Student: The target is the head-to-tail adaptor from Rhodococcus: MAVTGADVIKAGKGRFDDEAEADEKVAQVWDAVRSYCEWHIAPVLERVELIVDGSGSPILQVPTLRLLAVHSVLEEGEPVDPSRFMWSADGSLRKRVGCWTSEWRGVELVVDHGLDDVPALDGLVLEVATRALIAPAGQLGLRVGQIDERFGATVGGFAFTASDYVKLDKYVIPAEG

The starting minibinder is: SKDYEVFIYRARDRDGNPVLGAIPVPREVQLSLDELRELVRRYYDGQVSDIRIMHSSELAALR

Computed backbone of the complex, before any changes:
Amino acid sequence: MAVTGADVIKAGKGRFDDEAEADEKVAQVWDAVRSYCEWHIAPVLERVELIVDGSGSPILQVPTLRLLAVHSVLEEGEPVDPSRFMWSADGSLRKRVGCWTSEWRGVELVVDHGLDDVPALDGLVLEVATRALIAPAGQLGLRVGQIDERFGATVGGFAFTASDYVKLDKYVIPAEG
Amino acid sequence: SKDYEVFIYRARDRDGNPVLGAIPVPREVQLSLDELRELVRRYYDGQVSDIRIMHSSELAALR
């Protein structure tokens, strides 16, 4: 089940009660998780447009760990007939003959992809968001105004622990797709 | 929410261990990469080196 600000409020046990702020923090933590892992992760999204660099090889890795459907592929703007490639659930696309273009941002796909749910990451998101709201963000918060008056606002930060890193790495897109 | 941009950072502590985290920055506060690195440096009280900042759009584009 997806983590909500209400879940964070419960975990905080009265340390904070602003549900909108808690919802916002949950969203921020998820943005960070997705940025680190370099893909959406969960839930499943349908008919999502992805633009990727061409591999210049027979195999192209789409930025996902779970590919459910490939609706269309454009290679340098030209449709690729589905019969000319295979794809696997792990997100790899293999041309039956030859190589994919080497053009940067040269392959555009419309796909269904994602994990149904990720309880381990939901737990991590809950923990990080709760930590950020209780005390550590306030005590370790970035006082932007002390660095430069242009910043004016306090920017709430959070960090992942070593154990969080271990969990996150299981969902990272391999660099050598 | 679209009120922030989230920057992920990586660095190393004094023992060489990887450090990572994220900084959500309100969109109206336009920070340079040097300014973001300084925020990270200050967050760790100077106890990190080799600070690299990655924006989510840059990470998506690398693939």
């Amino acid at each position: 089940m997806a983590v909500t600000g209400a879940d964070v409020i419960k975990a905080g046990k009265g340390r904070f009660d602003d549900e909108a702020e808690a919802d916002e923090k949950v969203a921020q933590v998820w943005d960070a998780v997705r940025s680190y892992c370099e893909w959406h992760i969960a839930p499943v999204l349908e008919r999502v447009e992805l633009i990727v660099d061409g591999s210049g090889s027979p195999i192209l890795q789409v930025p996902t760990l779970r590919l459910l459907a490939v609706h269309s592929v454009l290679e340098e703007g030209e449709p690729v007939d589905p019969s000319r490639f295979m794809w696997s659930a792990d997100g790899s696309l293999r041309k039956r003959v030859g190589c994919w273009t080497s053009e940067w941002r040269g392959v555009e796909l419309v796909v269904d992809h994602g994990l149904d749910d990720v309880p381990a990451l939901d737990g991590l998101v809950l923990e990080v968001a709760t930590r950020a709201l209780i005390a550590p963000a306030g005590q370790l918060g970035l006082r932007v105004g002390q660095i430069d008056e242009r910043f004016g606002a306090t920017v709430g930060g959070f960090a992942f622990t070593a154990s969080d890193y271990v969990k996150l790495d299981k969902y990272v897109i391999p660099a050598e797709g | 929410s679209k009120d922030y941009e989230v920057f992920i950072y990586r660095a190393r502590d004094r023992d060489g261990n990887p450090v990572l985290g994220a900084i959500p920055v309100p969109r109206e506060v336009q920070l340079s990469l040097d300014e973001l690195r300084e925020l990270v440096r200050r967050y760790y009280d100077g106890q990190v080196s080799d600070i690299r900042i990655m924006h989510s759009s840059e990470l998506a584009a690398l693939r």

Tutor: All structures and binding effects here are computed predictions, not measurements.

Student: Any predicted binding penalty from D3E, L59Y and L62I together?

Tutor: None, and no bonus either. Binder position 3 is in a loop, and 59 and 62 are in the second helix. Neither design docks convincingly, so the start remains the incumbent, our best so far.

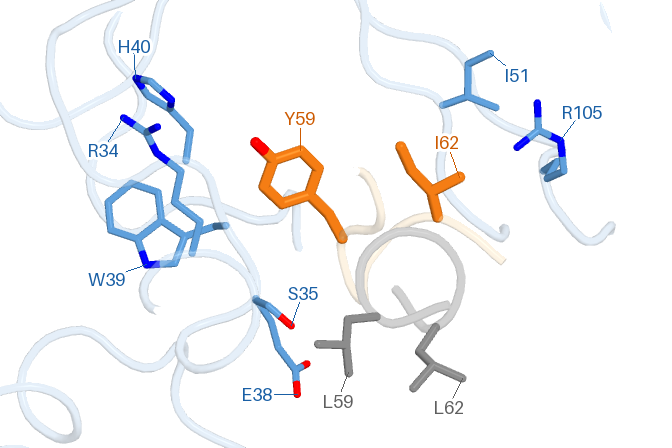
L59Y and L62I near target R34, S35, E38 and W39, with old side chains gray, new ones orange and target residues blue. Dashes in these pictures mark polar contacts in a single prediction; the text counts only contacts that most of the models share.

Student: Is A61K likely to be harmful to binding?

Tutor: No, likely neutral. A positive charge on the second helix leaves the docking uncertain, and the incumbent stays.

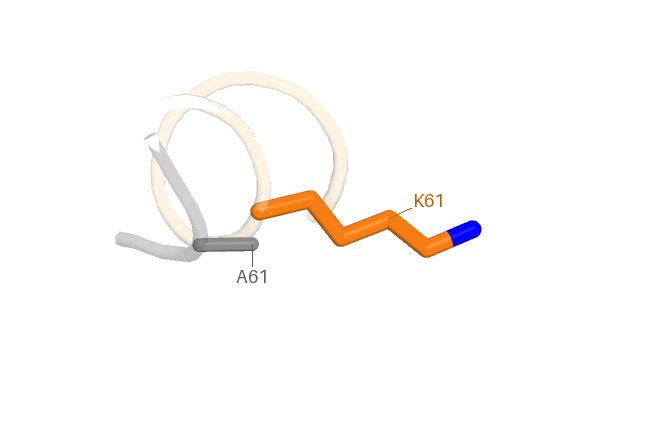
A61K, with no target residue close enough to draw.

Student: What verdict would you give V6T?

Tutor: Neutral; predicted binding is flat. Threonine adds a hydroxyl to the binder's first strand while keeping valine's branched shape, but no reliable pose emerges. We keep valine.

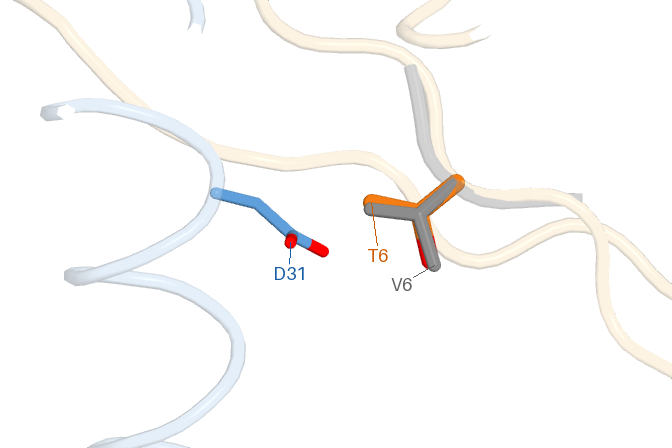
V6T near target D31, with the old binder laid onto the new pose.

Student: Describe the change in predicted affinity from I23L.

Tutor: It holds steady. Moving a methyl branch in the second strand leaves the binder's placement unresolved, so isoleucine stays.

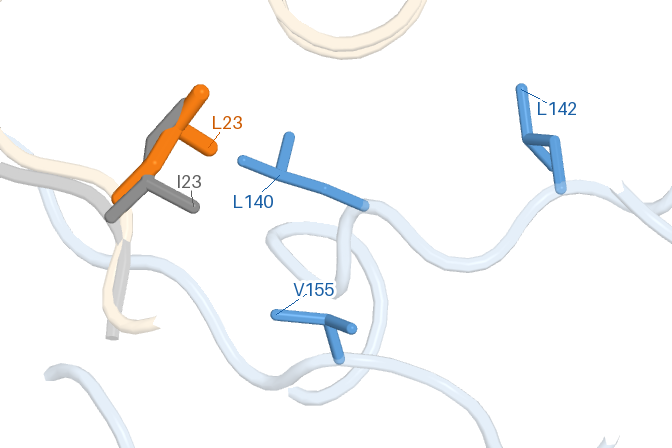
I23L near target L140, L142 and V155.

Student: What's R42I likely to do to binding?

Tutor: Likely nothing. The first helix trades a charge for a hydrophobic group, still without dependable contacts. The incumbent stands.

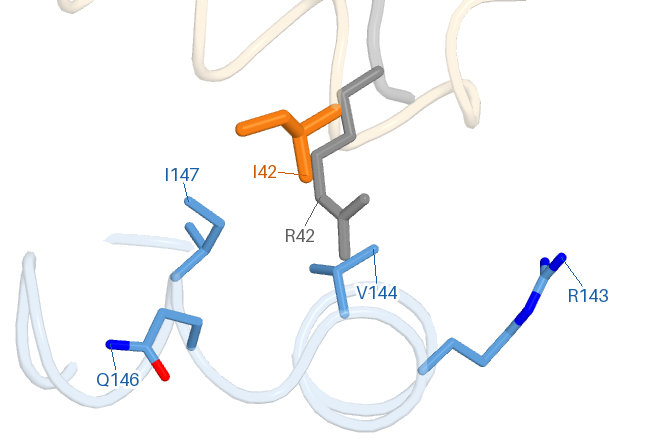
R42I near target R143, V144, Q146 and I147.

Student: Any predicted penalty from D3A, I8E and L62Q?

Tutor: None, nor any gain, so they are dropped. The loop loses an acid, and the first strand and second helix become more polar. With neither design clearly docked, a tie says little about these positions.

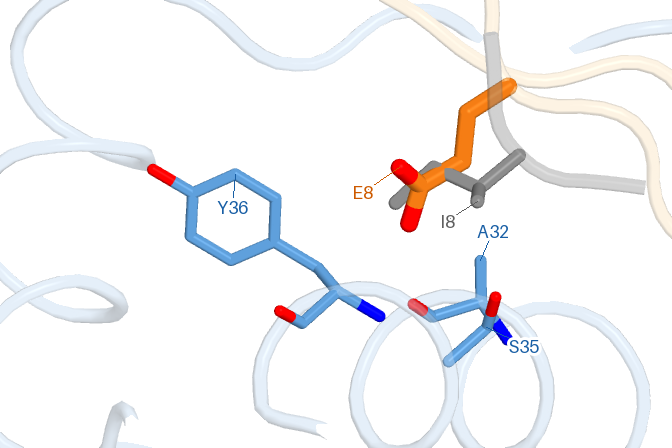
I8E near target A32, S35 and Y36.

Student: Is D3Y likely to harm binding?

Tutor: No, likely very beneficial. The binder now has a credible pose, and this variant becomes the incumbent. Y3 only grazes target E24, too little to explain so large a gain. Relief of repulsion between acids seems insufficient too, since the variant carrying alanine here did not improve.

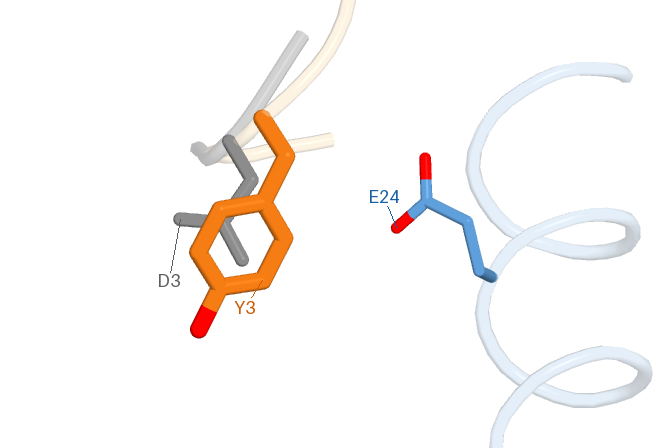
D3Y near target E24.

Student: Your verdict on R10Y?

Tutor: Strongly unfavourable; predicted binding goes down. R10, in the first strand, only brushes target Y36, yet with tyrosine the docking becomes uncertain again. Its charge or flexibility may matter, though that faint contact cannot tell us. Arginine stays.

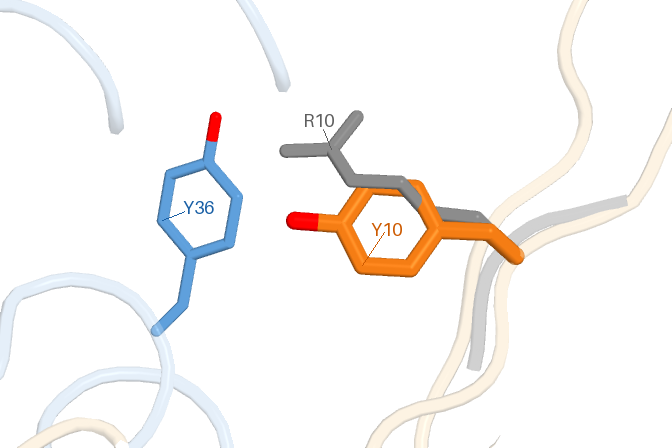
R10Y near target Y36, with the variant laid onto the earlier pose.

Student: How does predicted affinity change with G21S?

Tutor: It falls sharply. Binder G21, in the second strand, lightly touches the target strand at F158, A159 and F160. With serine, no trustworthy pose remains. Perhaps the strands lie too close for even a small side chain, so we keep glycine.

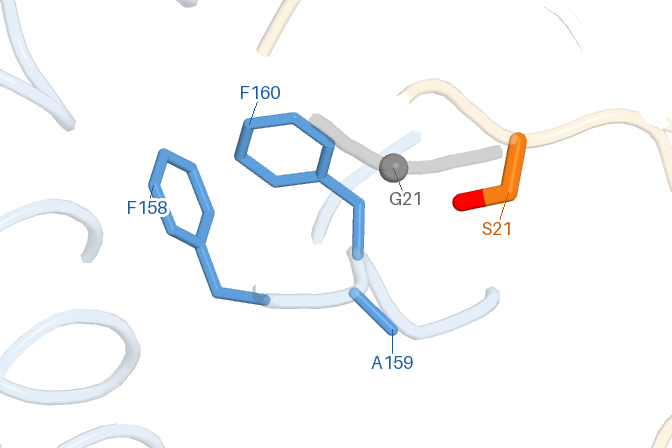
G21S near target F158, A159 and F160, with the variant laid onto the earlier pose.

Student: What are I8F, P24L and L33Y likely to do to binding?

Tutor: Likely diminish it greatly. Binder I8 rests against target A32, while F8 also reaches S35, Y36 and F160. In the second strand, P24 contacts target Q28 and G156; L24 contacts Q28, D31 and F158 and forms a backbone hydrogen bond with G156. Position 33, in the first helix, has no lasting target contact either way.

The pose shifts, rearranging the binder's N-terminal contacts and separating V6 from target Q28. The added contacts don't explain the loss, and no single substitution can be blamed. All three are dropped.

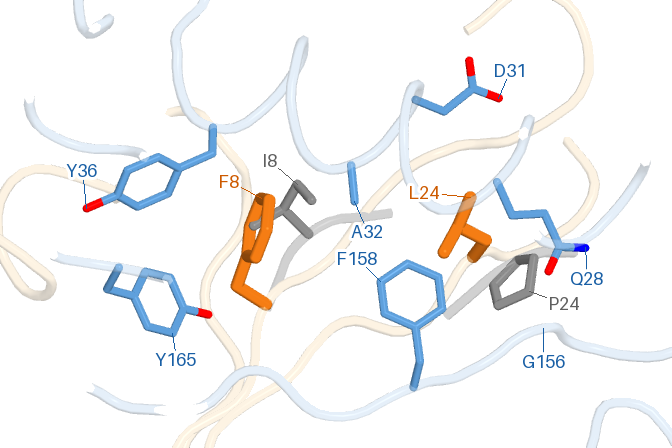
P24L and I8F near target Q28, D31, A32, Y36, G156 and F158.

Student: Any predicted binding penalty from G21D?

Tutor: Yes, a large one. Glycine's light contact with target F158 to F160 again gives way to uncertain docking. Neutral serine and charged aspartate both fare badly, suggesting a need for glycine's small size or backbone freedom. The incumbent stays.

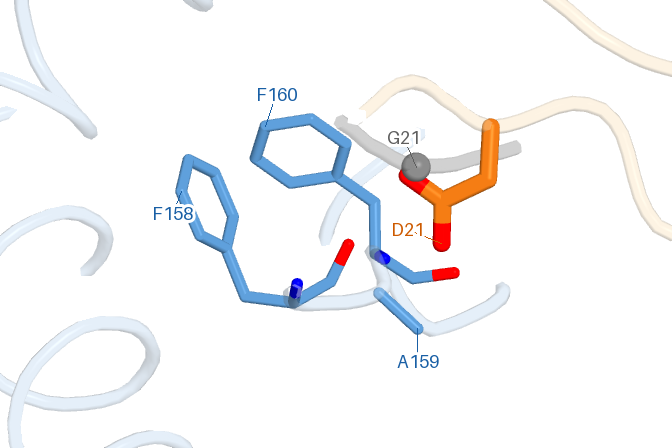
G21D near target F158, A159 and F160, with the variant laid onto the earlier pose.

Student: Is P24F likely to be harmful to binding?

Tutor: No, likely beneficial, and it gives us a new incumbent. Where proline meets target Q28 and G156, phenylalanine lies against K25, G156, G157 and F158. It also has the backbone NH that proline lacks, and hydrogen-bonds to the G156 backbone. Leucine made that bond in a losing variant, so the ring's fit may matter too.

The pose shifts. Binder R10 gains a salt bridge with target E38 and a hydrogen bond to the S35 backbone, and binder P18 meets target Y36. Binder S1 loses a hydrogen bond to target D31, and binder Y4 leaves target E24 and Q28.

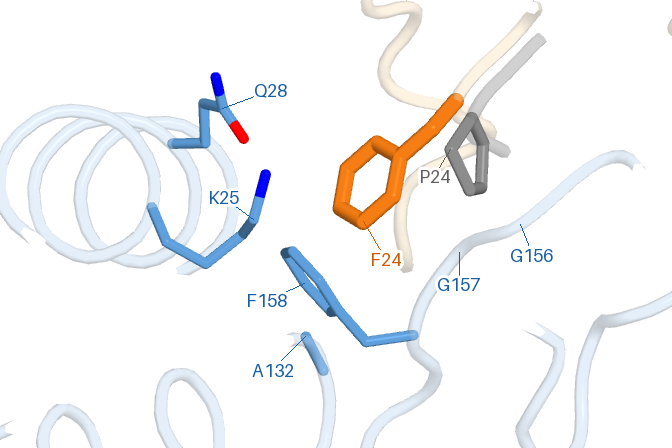
P24F near target K25, Q28, G156, G157 and F158, with the old binder laid onto the new pose.

Student: What verdict would you give K2P, E5D and F24L?

Tutor: Very unfavourable; predicted binding goes down, so none is kept. Binder L24 preserves the backbone bond to target G156 and contact with F158, but trades K25 and G157 for Q28. The loop residue at binder position 2 loses a faint touch on target E24, and position 5, in the first strand, stays out of steady contact.

Elsewhere, binder Y43 leaves target A159, and binder L20 leaves target S35 while replacing V19 against target Y165. Losing the ring is a plausible cause, but this variant doesn't isolate it.

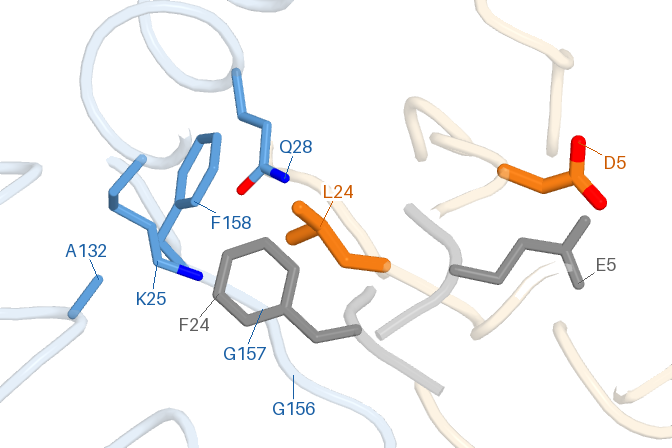
F24L and E5D, with target K25, Q28, G156, G157 and F158.

Student: Describe the change in predicted affinity from R10K, V29W and D45G.

Tutor: It rises, and all three enter the incumbent. In a binder loop, V29 reaches only target F151, whereas W29 spreads over V144, F151, A153 and V155, a hydrophobic patch suited to a broad ring. Binder K10 keeps the salt bridge to target E38 but loses the bond to S35. Loop position 45 has no stable target contact before or after.

Binder L39 also gains target V155, and binder L62 gains target S35 and E38. Tryptophan's extra burial could explain the improvement, but the credit belongs to the set.

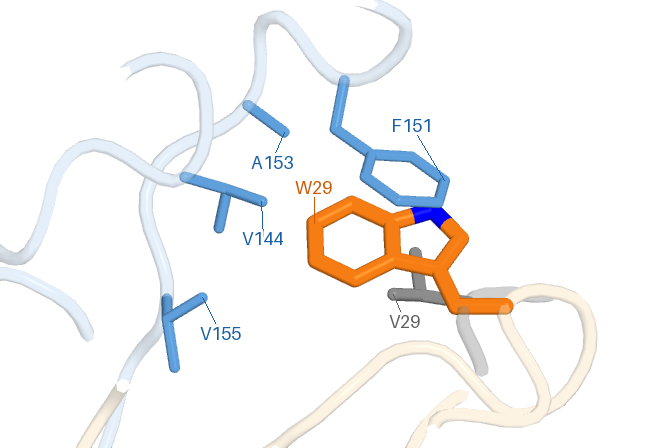
V29W near target V144, F151, A153 and V155.

Student: What's R42Q likely to do to binding?

Tutor: Likely nothing. Binder R42 skims target L142, and glutamine skims R143 and V144 as well. Such glancing contacts suggest that the charge matters little here. The incumbent keeps arginine.

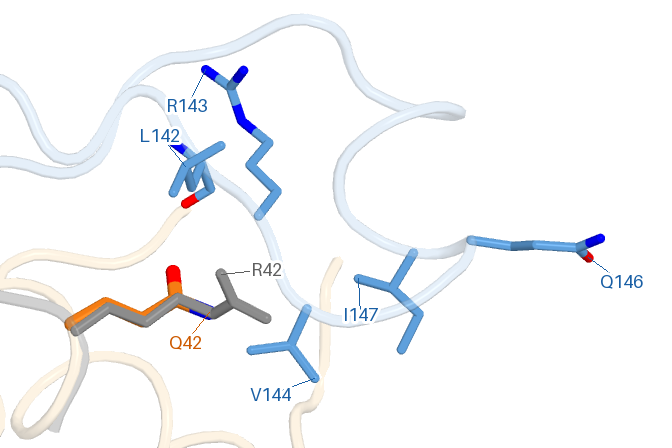
R42Q near target L142, R143 and V144.

Student: Any predicted penalty from S1N?

Tutor: None, and no bonus. At the binder's N-terminus, serine's backbone hydrogen bond to target E24 gives way to a hydrogen bond from asparagine to target E21. That looks like an even trade, and serine stays.

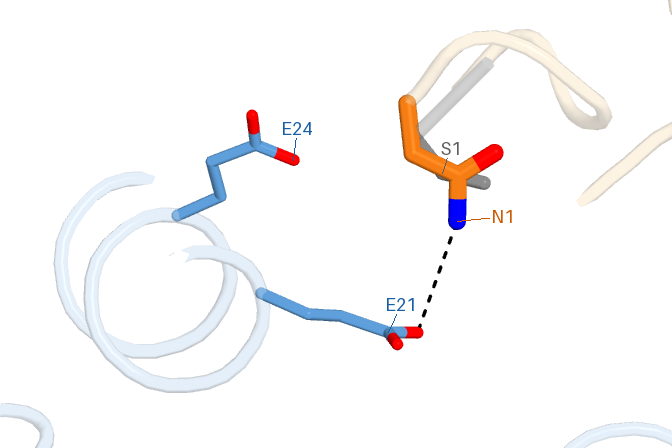
S1N near target E21 and E24.

Student: Which design is best overall?

Tutor: The one carrying D3Y, R10K, P24F, V29W and D45G: SKYYEVFIYKARDRDGNPVLGAIFVPREWQLSLDELRELVRRYYGGQVSDIRIMHSSELAALR

It is predicted to bind far better than the start, with a well-defined interface.

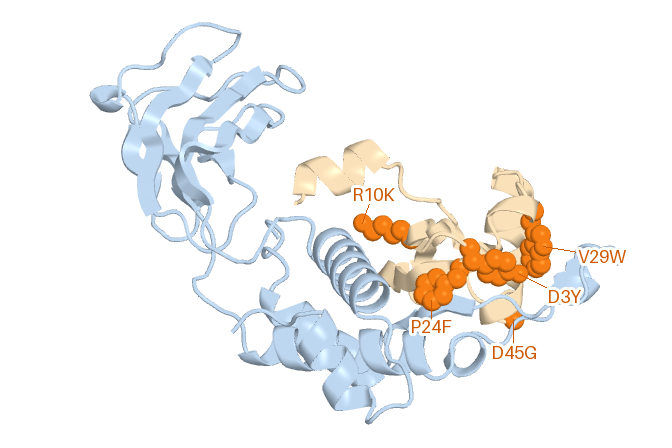
The final complex, with the target pale blue, the binder pale orange and side chains that differ from the start as orange spheres.

Student: So what does this target want from a binder?

Tutor: The predictions favour a strand running along target G156 to F160, with backbone hydrogen bonds from binder A22 to target F158 and binder F24 to target G156. They favour glycine at 21, phenylalanine at 24 and tyrosine at 3, though contacts leave that last preference unexplained.

Nonpolar side chains surround this strand. Binder I8 and L20 cover target A32, with L20 also reaching Y36 and F160. Binder I23, W29, L39 and Y43 together cover target L140, L142, V144, F151 and V155. Positive charges at binder 10 and 63 pair with target E38 and D31, while positions 1 and 42 seem more tolerant.

The predictions argue against serine or aspartate at 21, tyrosine at 10 and going back to proline at 24. Leucine at 24 is also suspect, though it appears only alongside other substitutions.